The most distinctive feature of the site was a tyrosine carried on a loop of the target, a MATH domain-containing protein from Pooideae. Its aromatic ring and hydroxyl group offered a binder both a nonpolar surface and a polar one, next to exposed backbone that could also be hydrogen-bonded. Structures and binding outcomes alike came from structure prediction; none was measured.

Target sequence: MSNSRASSHGASGGVAVTPSMSASAIVAKGATGSHVLKIDGYSRMKGLYIGKFITSRSFQVGGHRWCLRYYPNSRDFVRYAGWISIVLCLDPSEVGEVTAEYKISLLDKKGRPVPRFVRESKTLTFSGKQEPHITDSYHLITKAELGSLPYLKDDAFSVRCDITVVMGIVTEDLVVPAVERGIKKKTF
Starting design, a 90-residue minibinder: MSKREFPAFLRKFVKDLRAYFTDVAGEPELEALSPTSFHLTITVPREHKREQRRSFKLIVREIRRRLPPGITFTAEFKVIDDDDEEEEEE

Structure prediction before any mutation:
């Protein structure tokens, strides 16, 4: 007799079968972080050769190491002669690919983004072994504008990079809500 | 030489390059040798020679990449010569 009714209580009392309850989540995870880069000594760098860059120290967002490249003179001189570029890179020590989007902002003297000088990327794939592709989101401000506006102080200016790392879709077990206290507690 | 128009992209490039080279006291000059032949000279001060030769190589490569067929383009990198008082070492 397979699959007979097992819930019969005819002779023995006191045994109740409480339905078990469990919960889980499918979670689209993202991690955000910010980094401020100060360029100190602007006038000593502004004449560096076209395409020269200086790399920031590494910083962590979303479990990955990143750095910023500062180009005093954009390597895309065909379209962006005289532009300062800031490029987000995955640290060369990173293995594999990372998907993220980011925003580069020029900061005023109070450390606040200047609305005219905010560049947002679309979602991009990064690798520690690839050269960054030049996009419009890398070209922050011209040297002419920077020199004529009040964002240089003591031959220095600052930028902020805001990164959102796409962590993917994961599954997680959830704790069963307390309203279901009739559910058995397994003790191991 | 007549006042003929350069190809529009060459005039734009040289104008933009003048803005860059101001920062290093350099001077780009574009010359039309014929209706289809152009010469770029980039002159920089001695203290910028080593670094700016790198800019020059990139500039020439990118211009040549964009030239239409049938256009001849040559380029020259120069260093500003000071009027010499001869320096004699003793």
């Amino acid at each position: 007799m397979s699959n007979s009714r097992a819930s019969s209580h005819g002779a023995s009392g006191g045994v109740a079968v409480t339905p078990s309850m469990s919960a889980s989540a499918i979670v689209a995870k993202g991690a955000t972080g910010s980094h401020v880069l100060k360029i100190d000594g602007y006038s000593r760098m502004k004449g560096l050769y076209i395409g020269k860059f200086i790399t920031s120290r590494s910083f962590q967002v979303g479990g990955h190491r990143w750095c910023l490249r500062y180009y005093p003179n954009s390597r895309d001189f065909v379209r962006y002669a005289g532009w300062i570029s800031i490029v987000l890179c995955l640290d060369p020590s990173e293995v594999g690919e990372v998907t993220a989007e980011y925003k580069i902002s020029l900061l005023d003297k109070k450390g606040r983004p200047v609305p005219r000088f905010v560049r947002e990327s679309k979602t991009l794939t990064f690798s520690g072994k690839q050269e960054p592709h030049i996009t419009d989101s890398y070209h922050l401000i011209t040297k002419a504008e920077l020199g004529s506006l009040p964002y240089l102080k003591d031959d220095a200016f600052s930028v902020r990079c805001d990164i959102t790392v796409v962590m993917g879709i994961v599954t997680e077990d959830l704790v069963v809500p307390a309203v279901e206290r009739g559910i058995k507690k397994k003790t191991f | 030489m007549s006042k003929r128009e350069f190809p529009a992209f060459l005039r734009k490039f040289v104008k933009d390059l003048r803005a860059y080279f101001t920062d290093v006291a350099g001077e780009p000059e574009l010359e039309a040798l014929s209706p289809t032949s152009f010469h770029l000279t980039i002159t920089v001060p001695r203290e910028h020679k080593r670094e700016q030769r790198r800019s020059f190589k990139l500039i020439v490569r990118e211009i040549r990449r964009r030239l239409p067929p049938g256009i001849t383009f040559t380029a020259e990198f120069k260093v500003i010569d000071d009027d010499d008082e001869e320096e004699e070492e003793e």

The tyrosine was Y49, in the target loop G47-L48-Y49-I50. Around it lay the target's K46, F77, V78 and K143 in helices, and N73, A81 and G82 in loops. The binder met this surface with two helices. On helix 1, F13 lay against V78, D16 against A81, and Y20 against I50 and N73, while D23 formed salt bridges with K46 and K143. On helix 2, E51 and R54 covered Y49, Q52 and S55 hydrogen-bonded to loop backbone, and L58, I59 and E62 faced F77. This design was the first reference.

The first mutant combined Q52E, R54K and S55K, all on helix 2. In the reference, Q52 hydrogen-bonded to the backbone of G47, R54 hydrogen-bonded to Y49 and covered it, and S55 bonded to the backbone of I50. Computed binding went down steeply, and the reference stood. The model gave no dependable placement for the new side chains. Putting charge where neutral Q52 and S55 had met the backbone may have contributed, but the three mutations were not separated.

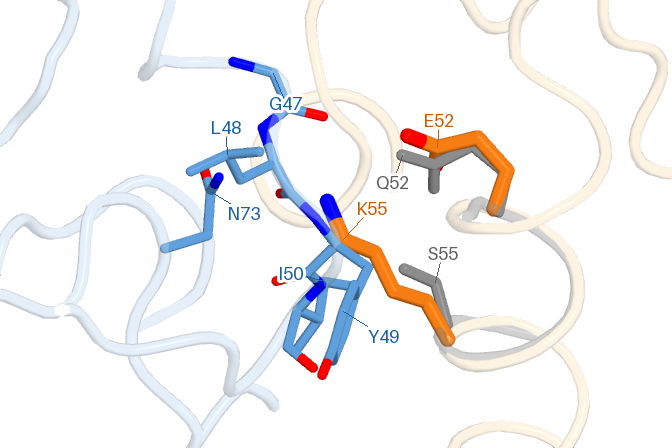
Binder mutations Q52E and S55K near the target's G47, Y49 and I50, laid onto the earlier pose, with old side chains gray, new ones orange and target residues blue. These views use one predicted model apiece and draw its polar contacts as dashes; the discussion ignores those that don't recur across predictions.

The next mutant carried F13W, D16Y and S55Y. F13 had touched the target's V78, D16 had touched A81, and S55 had both contacted I50 and hydrogen-bonded to its backbone. Computed binding again fell sharply, leaving the reference in place. No reliable contacts could be read for the replacements. All three were larger, so crowding was a plausible cause, though not one that could be assigned to a single position.

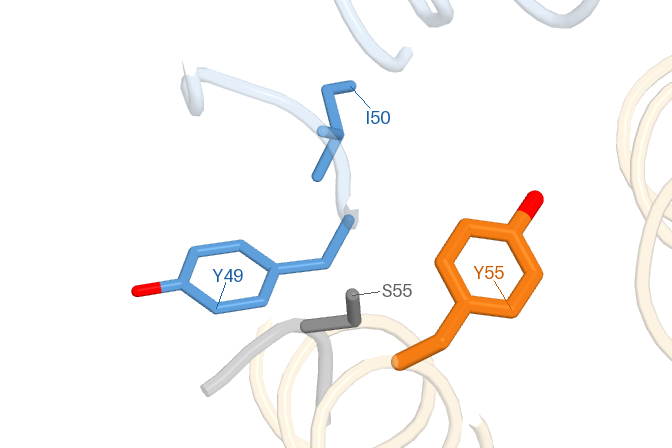
Binder mutation S55Y beside the target's Y49 and I50.

Y20M was then tested alone. From the middle of helix 1, Y20 had hydrogen-bonded to the backbone of the target's G47 and L48 and lain against I50 and N73. The single mutation sent computed binding far down, and the reference was kept. The pose of M20 was too uncertain to interpret. Methionine is nonpolar and has no hydroxyl group, so its side chain could not have replaced the tyrosine's hydrogen bonds, which probably mattered.

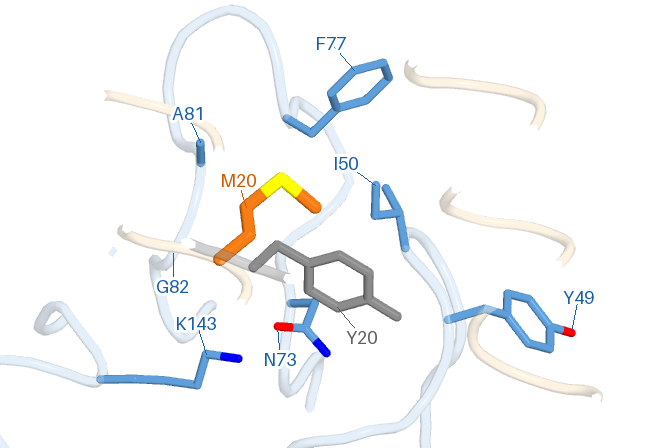
Binder mutation Y20M near the target's I50, N73 and K143.

D16G, also a single mutation, removed the helix 1 side chain that had rested on the target's A81. Computed binding went up plainly, and this mutant became the reference. G16 made only slight contact with F77 and A81, while the neighboring A19 now lay against A81. Taking a charged side chain away from this largely nonpolar patch was the likely benefit.

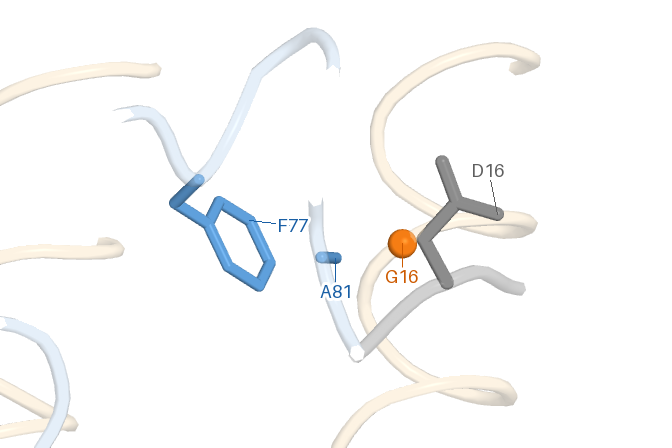
Binder mutation D16G beside the target's F77 and A81.

A mutant with G16W, A19Y and I59H followed. G16 had only grazed F77 and A81, A19 had sat on A81, and I59, on helix 2, had filled the space by I50 and F77. Computed binding dropped steeply, so the D16G design remained the reference. None of the new side chains was placed with confidence. Two large aromatics on helix 1 may have been too bulky for the close approach there, but I59H could equally have been responsible.

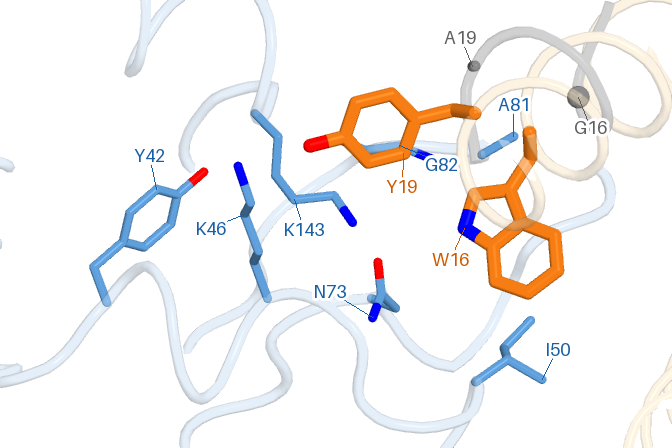
Binder mutations G16W and A19Y near the target's N73, A81 and G82.

L30I, L58A and P68G were combined next. L30, in a strand, and P68, in a loop, had no steady contact with the target; L58, on helix 2, had lain against I50. The outcome was a large fall in computed binding, with no change of reference. The interface could not be modelled reliably. L58A removed nonpolar bulk from the contact surface, a possible cause, although the other two mutations may have disturbed the binder itself.

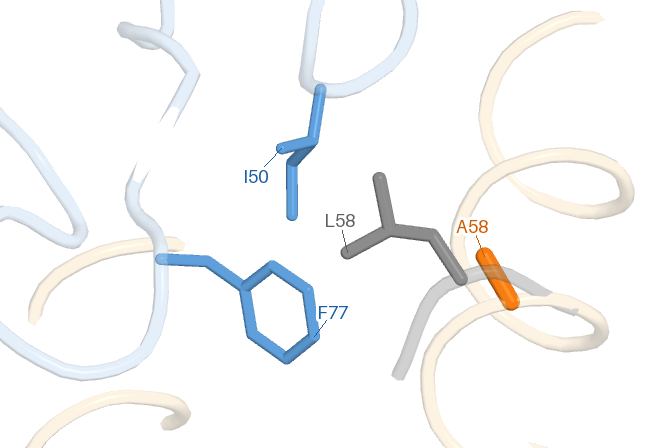
Binder mutation L58A beside the target's I50 and F77.

I59F changed one helix 2 residue, which had been in contact with the target's I50 and F77. Computed binding went far down, and the reference was retained. F59 had no trustworthy position. Both side chains are nonpolar, so the larger size of phenylalanine was the likelier problem.

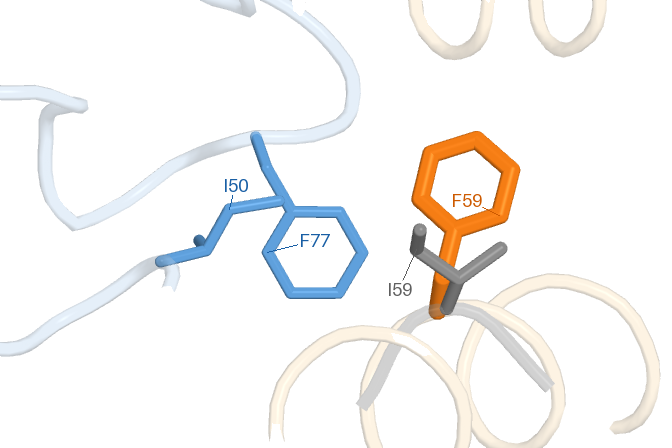
Binder mutation I59F beside the target's I50 and F77.

The following mutant joined A19D, Y20H and Q52L. A19 had touched A81; Y20 had hydrogen-bonded to the backbone of L48 and contacted I50 and N73; Q52 had hydrogen-bonded to the backbone of G47. Computed binding collapsed relative to the reference, which was left unchanged. The new contacts were unresolved. Leucine's side chain cannot hydrogen-bond, so Q52L at least gave up a polar interaction, but the share of each mutation was unknown.

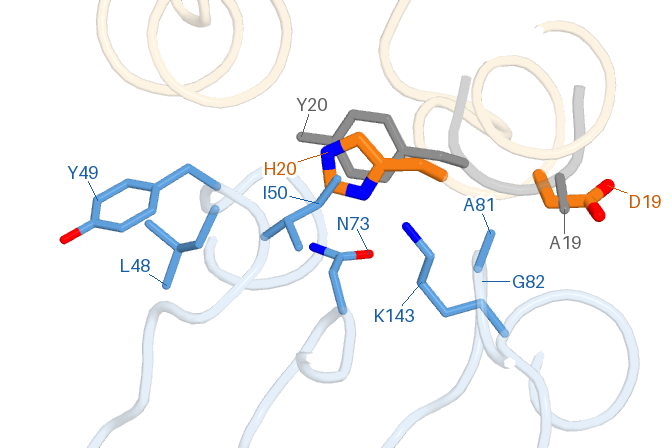
Binder mutations A19D and Y20H near the target's L48, I50, N73 and A81.

Y20M returned together with L58F and E62L. Before mutation, Y20 held the backbone of L48 and lay on I50 and N73, L58 touched I50, and E62 made light contact with V78. Computed binding was again much lower, and the reference stayed. This time contacts were resolved: M20 lay on N73 and F77, with its own backbone hydrogen-bonded to K143; F58 kept I50; and L62 gained F77. However, F13, A19 and S55 lost their contacts with V78, A81 and I50. The new nonpolar contacts apparently did not compensate for these losses and the missing tyrosine bond.

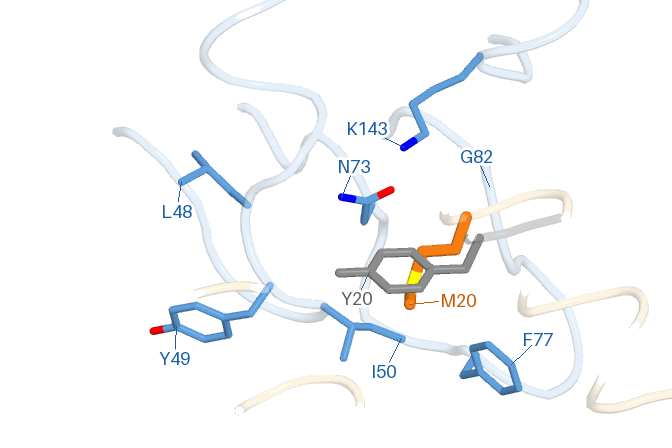
Binder mutation Y20M near the target's I50, N73, F77 and K143.

R54S was a single helix 2 mutation. R54 had both hydrogen-bonded to Y49 and covered it. Computed binding fell by a large margin, and the reference was not replaced. S54 still touched Y49, Y20 gained a hydrogen bond to the backbone of G47, and E62 reached F77, while A19 lost A81. These contacts did not fully explain so large a drop; the shorter side chain probably covered less of the tyrosine.

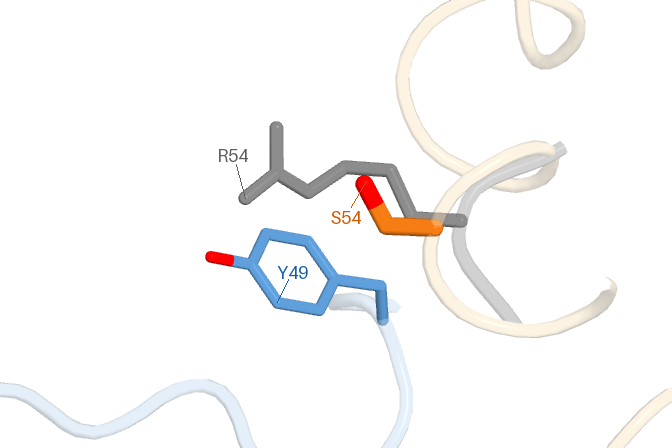
Binder mutation R54S beside the target's Y49.

A19V, E51N and E89S were introduced together. A19 had rested on A81, E51 had made marginal contact with L48 and Y49, and E89, near the end of the chain, had no steady target contact. Computed binding rose plainly, and the mutant became the reference. V19 only skimmed G82, whereas N51 lay on L48 and Y49 and hydrogen-bonded to the backbone of G47. The neutral amide probably suited the loop better than a carboxylate, though the gain could not be credited to E51N alone.

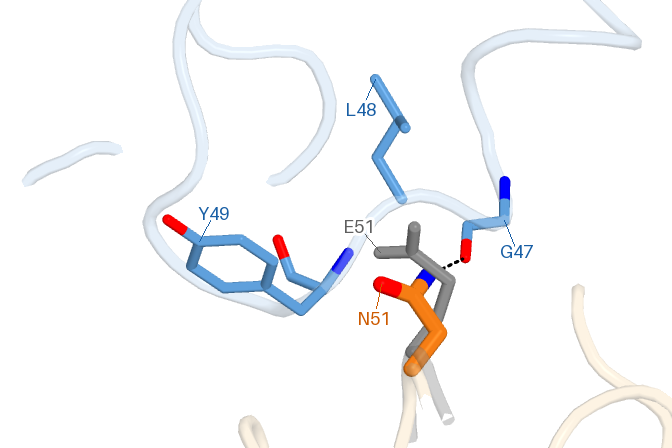
Binder mutation E51N near the target's G47, L48 and Y49.

The next mutant had P7A, N51Q and R54I. P7 was away from the target, N51 made the contacts just described, and R54 lay on Y49. Computed binding went up plainly once more, giving a new reference. Q51 touched G47 and L48 and hydrogen-bonded to the backbone of Y49; I54 still covered Y49. Contacts from V24 to G47, L58 to I50 and R66 to V78 disappeared. Isoleucine offered nonpolar bulk to the tyrosine ring, a likely advantage, but the three mutations were not tested apart.

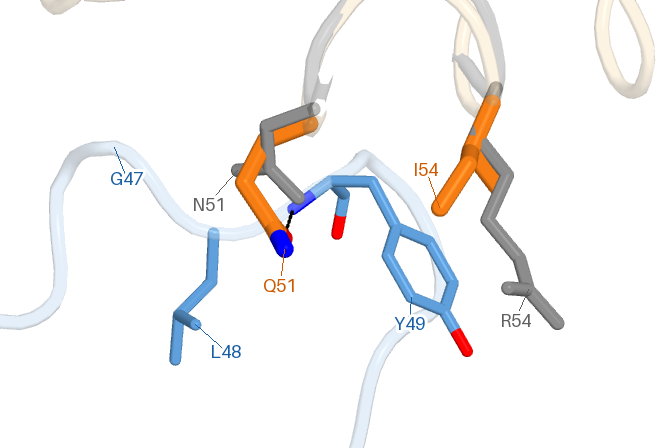
Binder mutations N51Q and R54I near the target's G47, L48 and Y49.

F13D, Y20M and I59T altered three contact residues at once. F13 had lain on F77 and V78, Y20 had hydrogen-bonded to the backbone of L48 and I50 while touching I50 and N73, and I59 had covered I50. Computed binding decreased drastically, and the reference held. No firm pose emerged. F13D put a charge against a nonpolar patch, which was probably unfavorable, but the other mutations also removed established features.

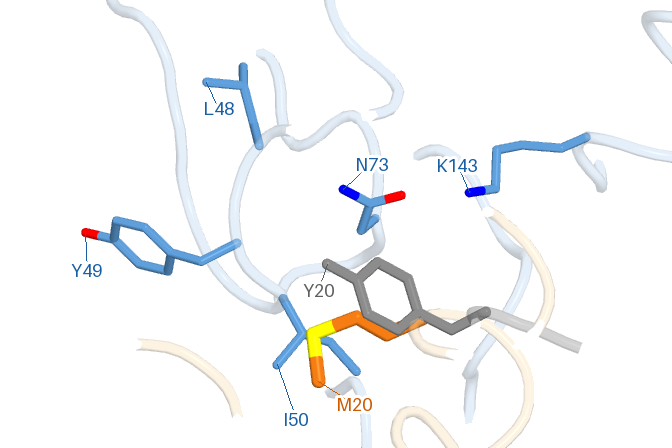
Binder mutation Y20M near the target's L48, I50 and N73, laid onto the earlier pose.

A32E, in a strand, replaced a residue with no steady target contact. Computed binding was essentially unchanged, and the reference was kept. E32 also stayed clear of the target, which fits the flat result, although V24 regained contact with G47.

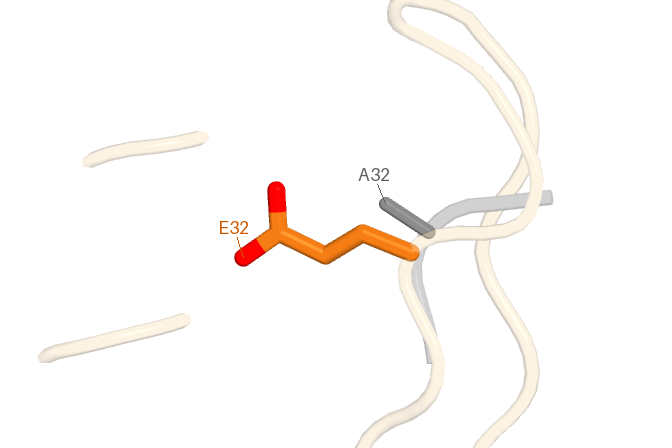
Binder mutation A32E, with no target residue close enough to be drawn.

P28V, L58I and R65K came next. Only L58 had a steady contact, with Y49. Computed binding was about level, so the reference did not change. I58 touched Y49, I50 and F77; D23 gained a salt bridge with K46 and V24 a contact with G47, but Q51 lost G47. Leucine and isoleucine are similar in size and polarity, consistent with the small effect.

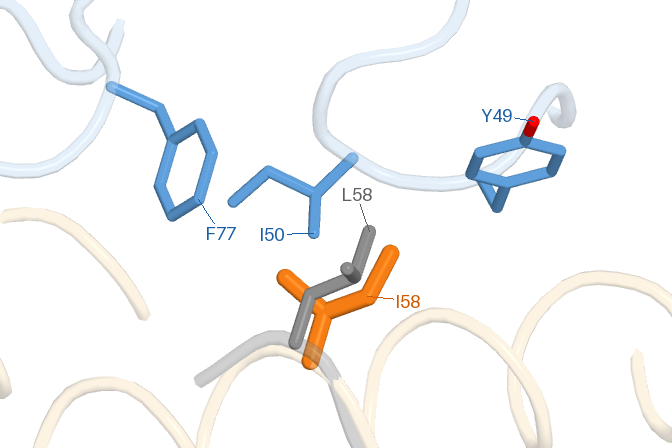
Binder mutation L58I near the target's Y49, I50 and F77.

The mutant with F13L, V19I and I59Q changed residues that had, respectively, lain on F77 and V78, skimmed A81 and G82, and covered I50. Computed binding went down heavily, with the reference unaltered. The replacements had no dependable pose. F13L lost an aromatic ring and I59Q put a polar group in a nonpolar contact; either could have contributed.

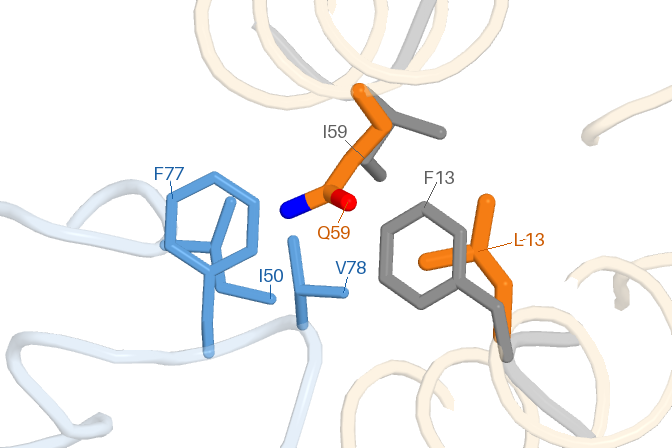
Binder mutations F13L and I59Q near the target's I50, F77 and V78, laid onto the earlier pose.

D23E, L58A and R66L were also made together. D23 had contacted K46 and formed a salt bridge with K143, L58 had lain on Y49, and R66 had grazed V78. Computed binding fell far below the reference, which remained in place. E23 now bridged to K46 instead of K143, A58 only brushed F77, and L66 still grazed V78. The smaller A58 probably left less nonpolar contact, but the shifted salt bridge may also have mattered.

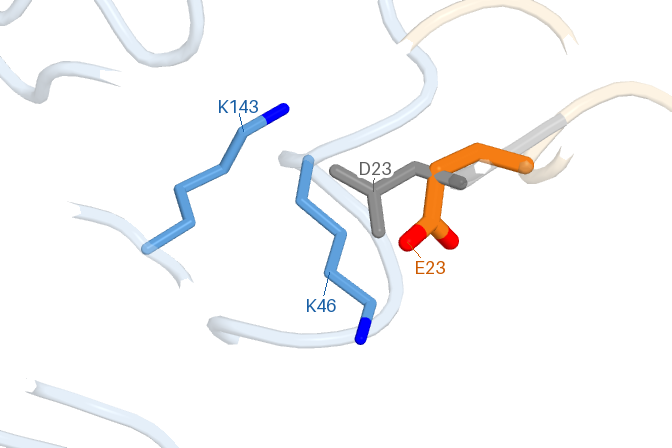
Binder mutation D23E near the target's K46 and K143.

The best design overall was therefore the P7A, N51Q and R54I mutant. It differed from the starting design by P7A, D16G, A19V, E51Q, R54I and E89S, and its computed binding was far higher.

Final design: MSKREFAAFLRKFVKGLRVYFTDVAGEPELEALSPTSFHLTITVPREHKRQQRISFKLIVREIRRRLPPGITFTAEFKVIDDDDEEEESE

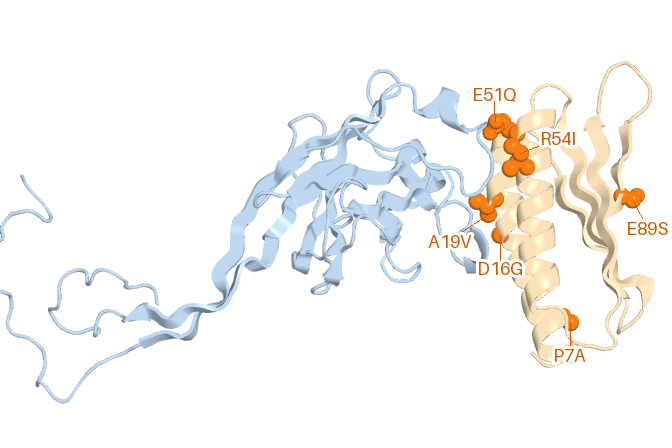
The whole final complex, with the target pale blue, the binder pale orange and the side chains that differ from the start shown as orange spheres.

Overall, the predictions favored a binder that matched the target loop G47-I50 with neutral, hydrogen-bonding side chains and nonpolar bulk. Y20 was the clearest requirement: methionine failed there even alone. Position 59 favored isoleucine, since phenylalanine failed alone and polar replacements failed in combinations. Position 54 needed enough bulk to cover Y49; serine alone was poor, and isoleucine appeared in a better design. Position 58 tolerated isoleucine, while alanine appeared only in poor combinations. Glycine at 16 was favored over aspartate, and bulky aromatics there were best avoided. More tentatively, because mutations came together, the predictions supported F13 against F77 and V78, a neutral amide at 51, Q52 and S55 for the loop backbone, and D23 for the lysines K46 and K143.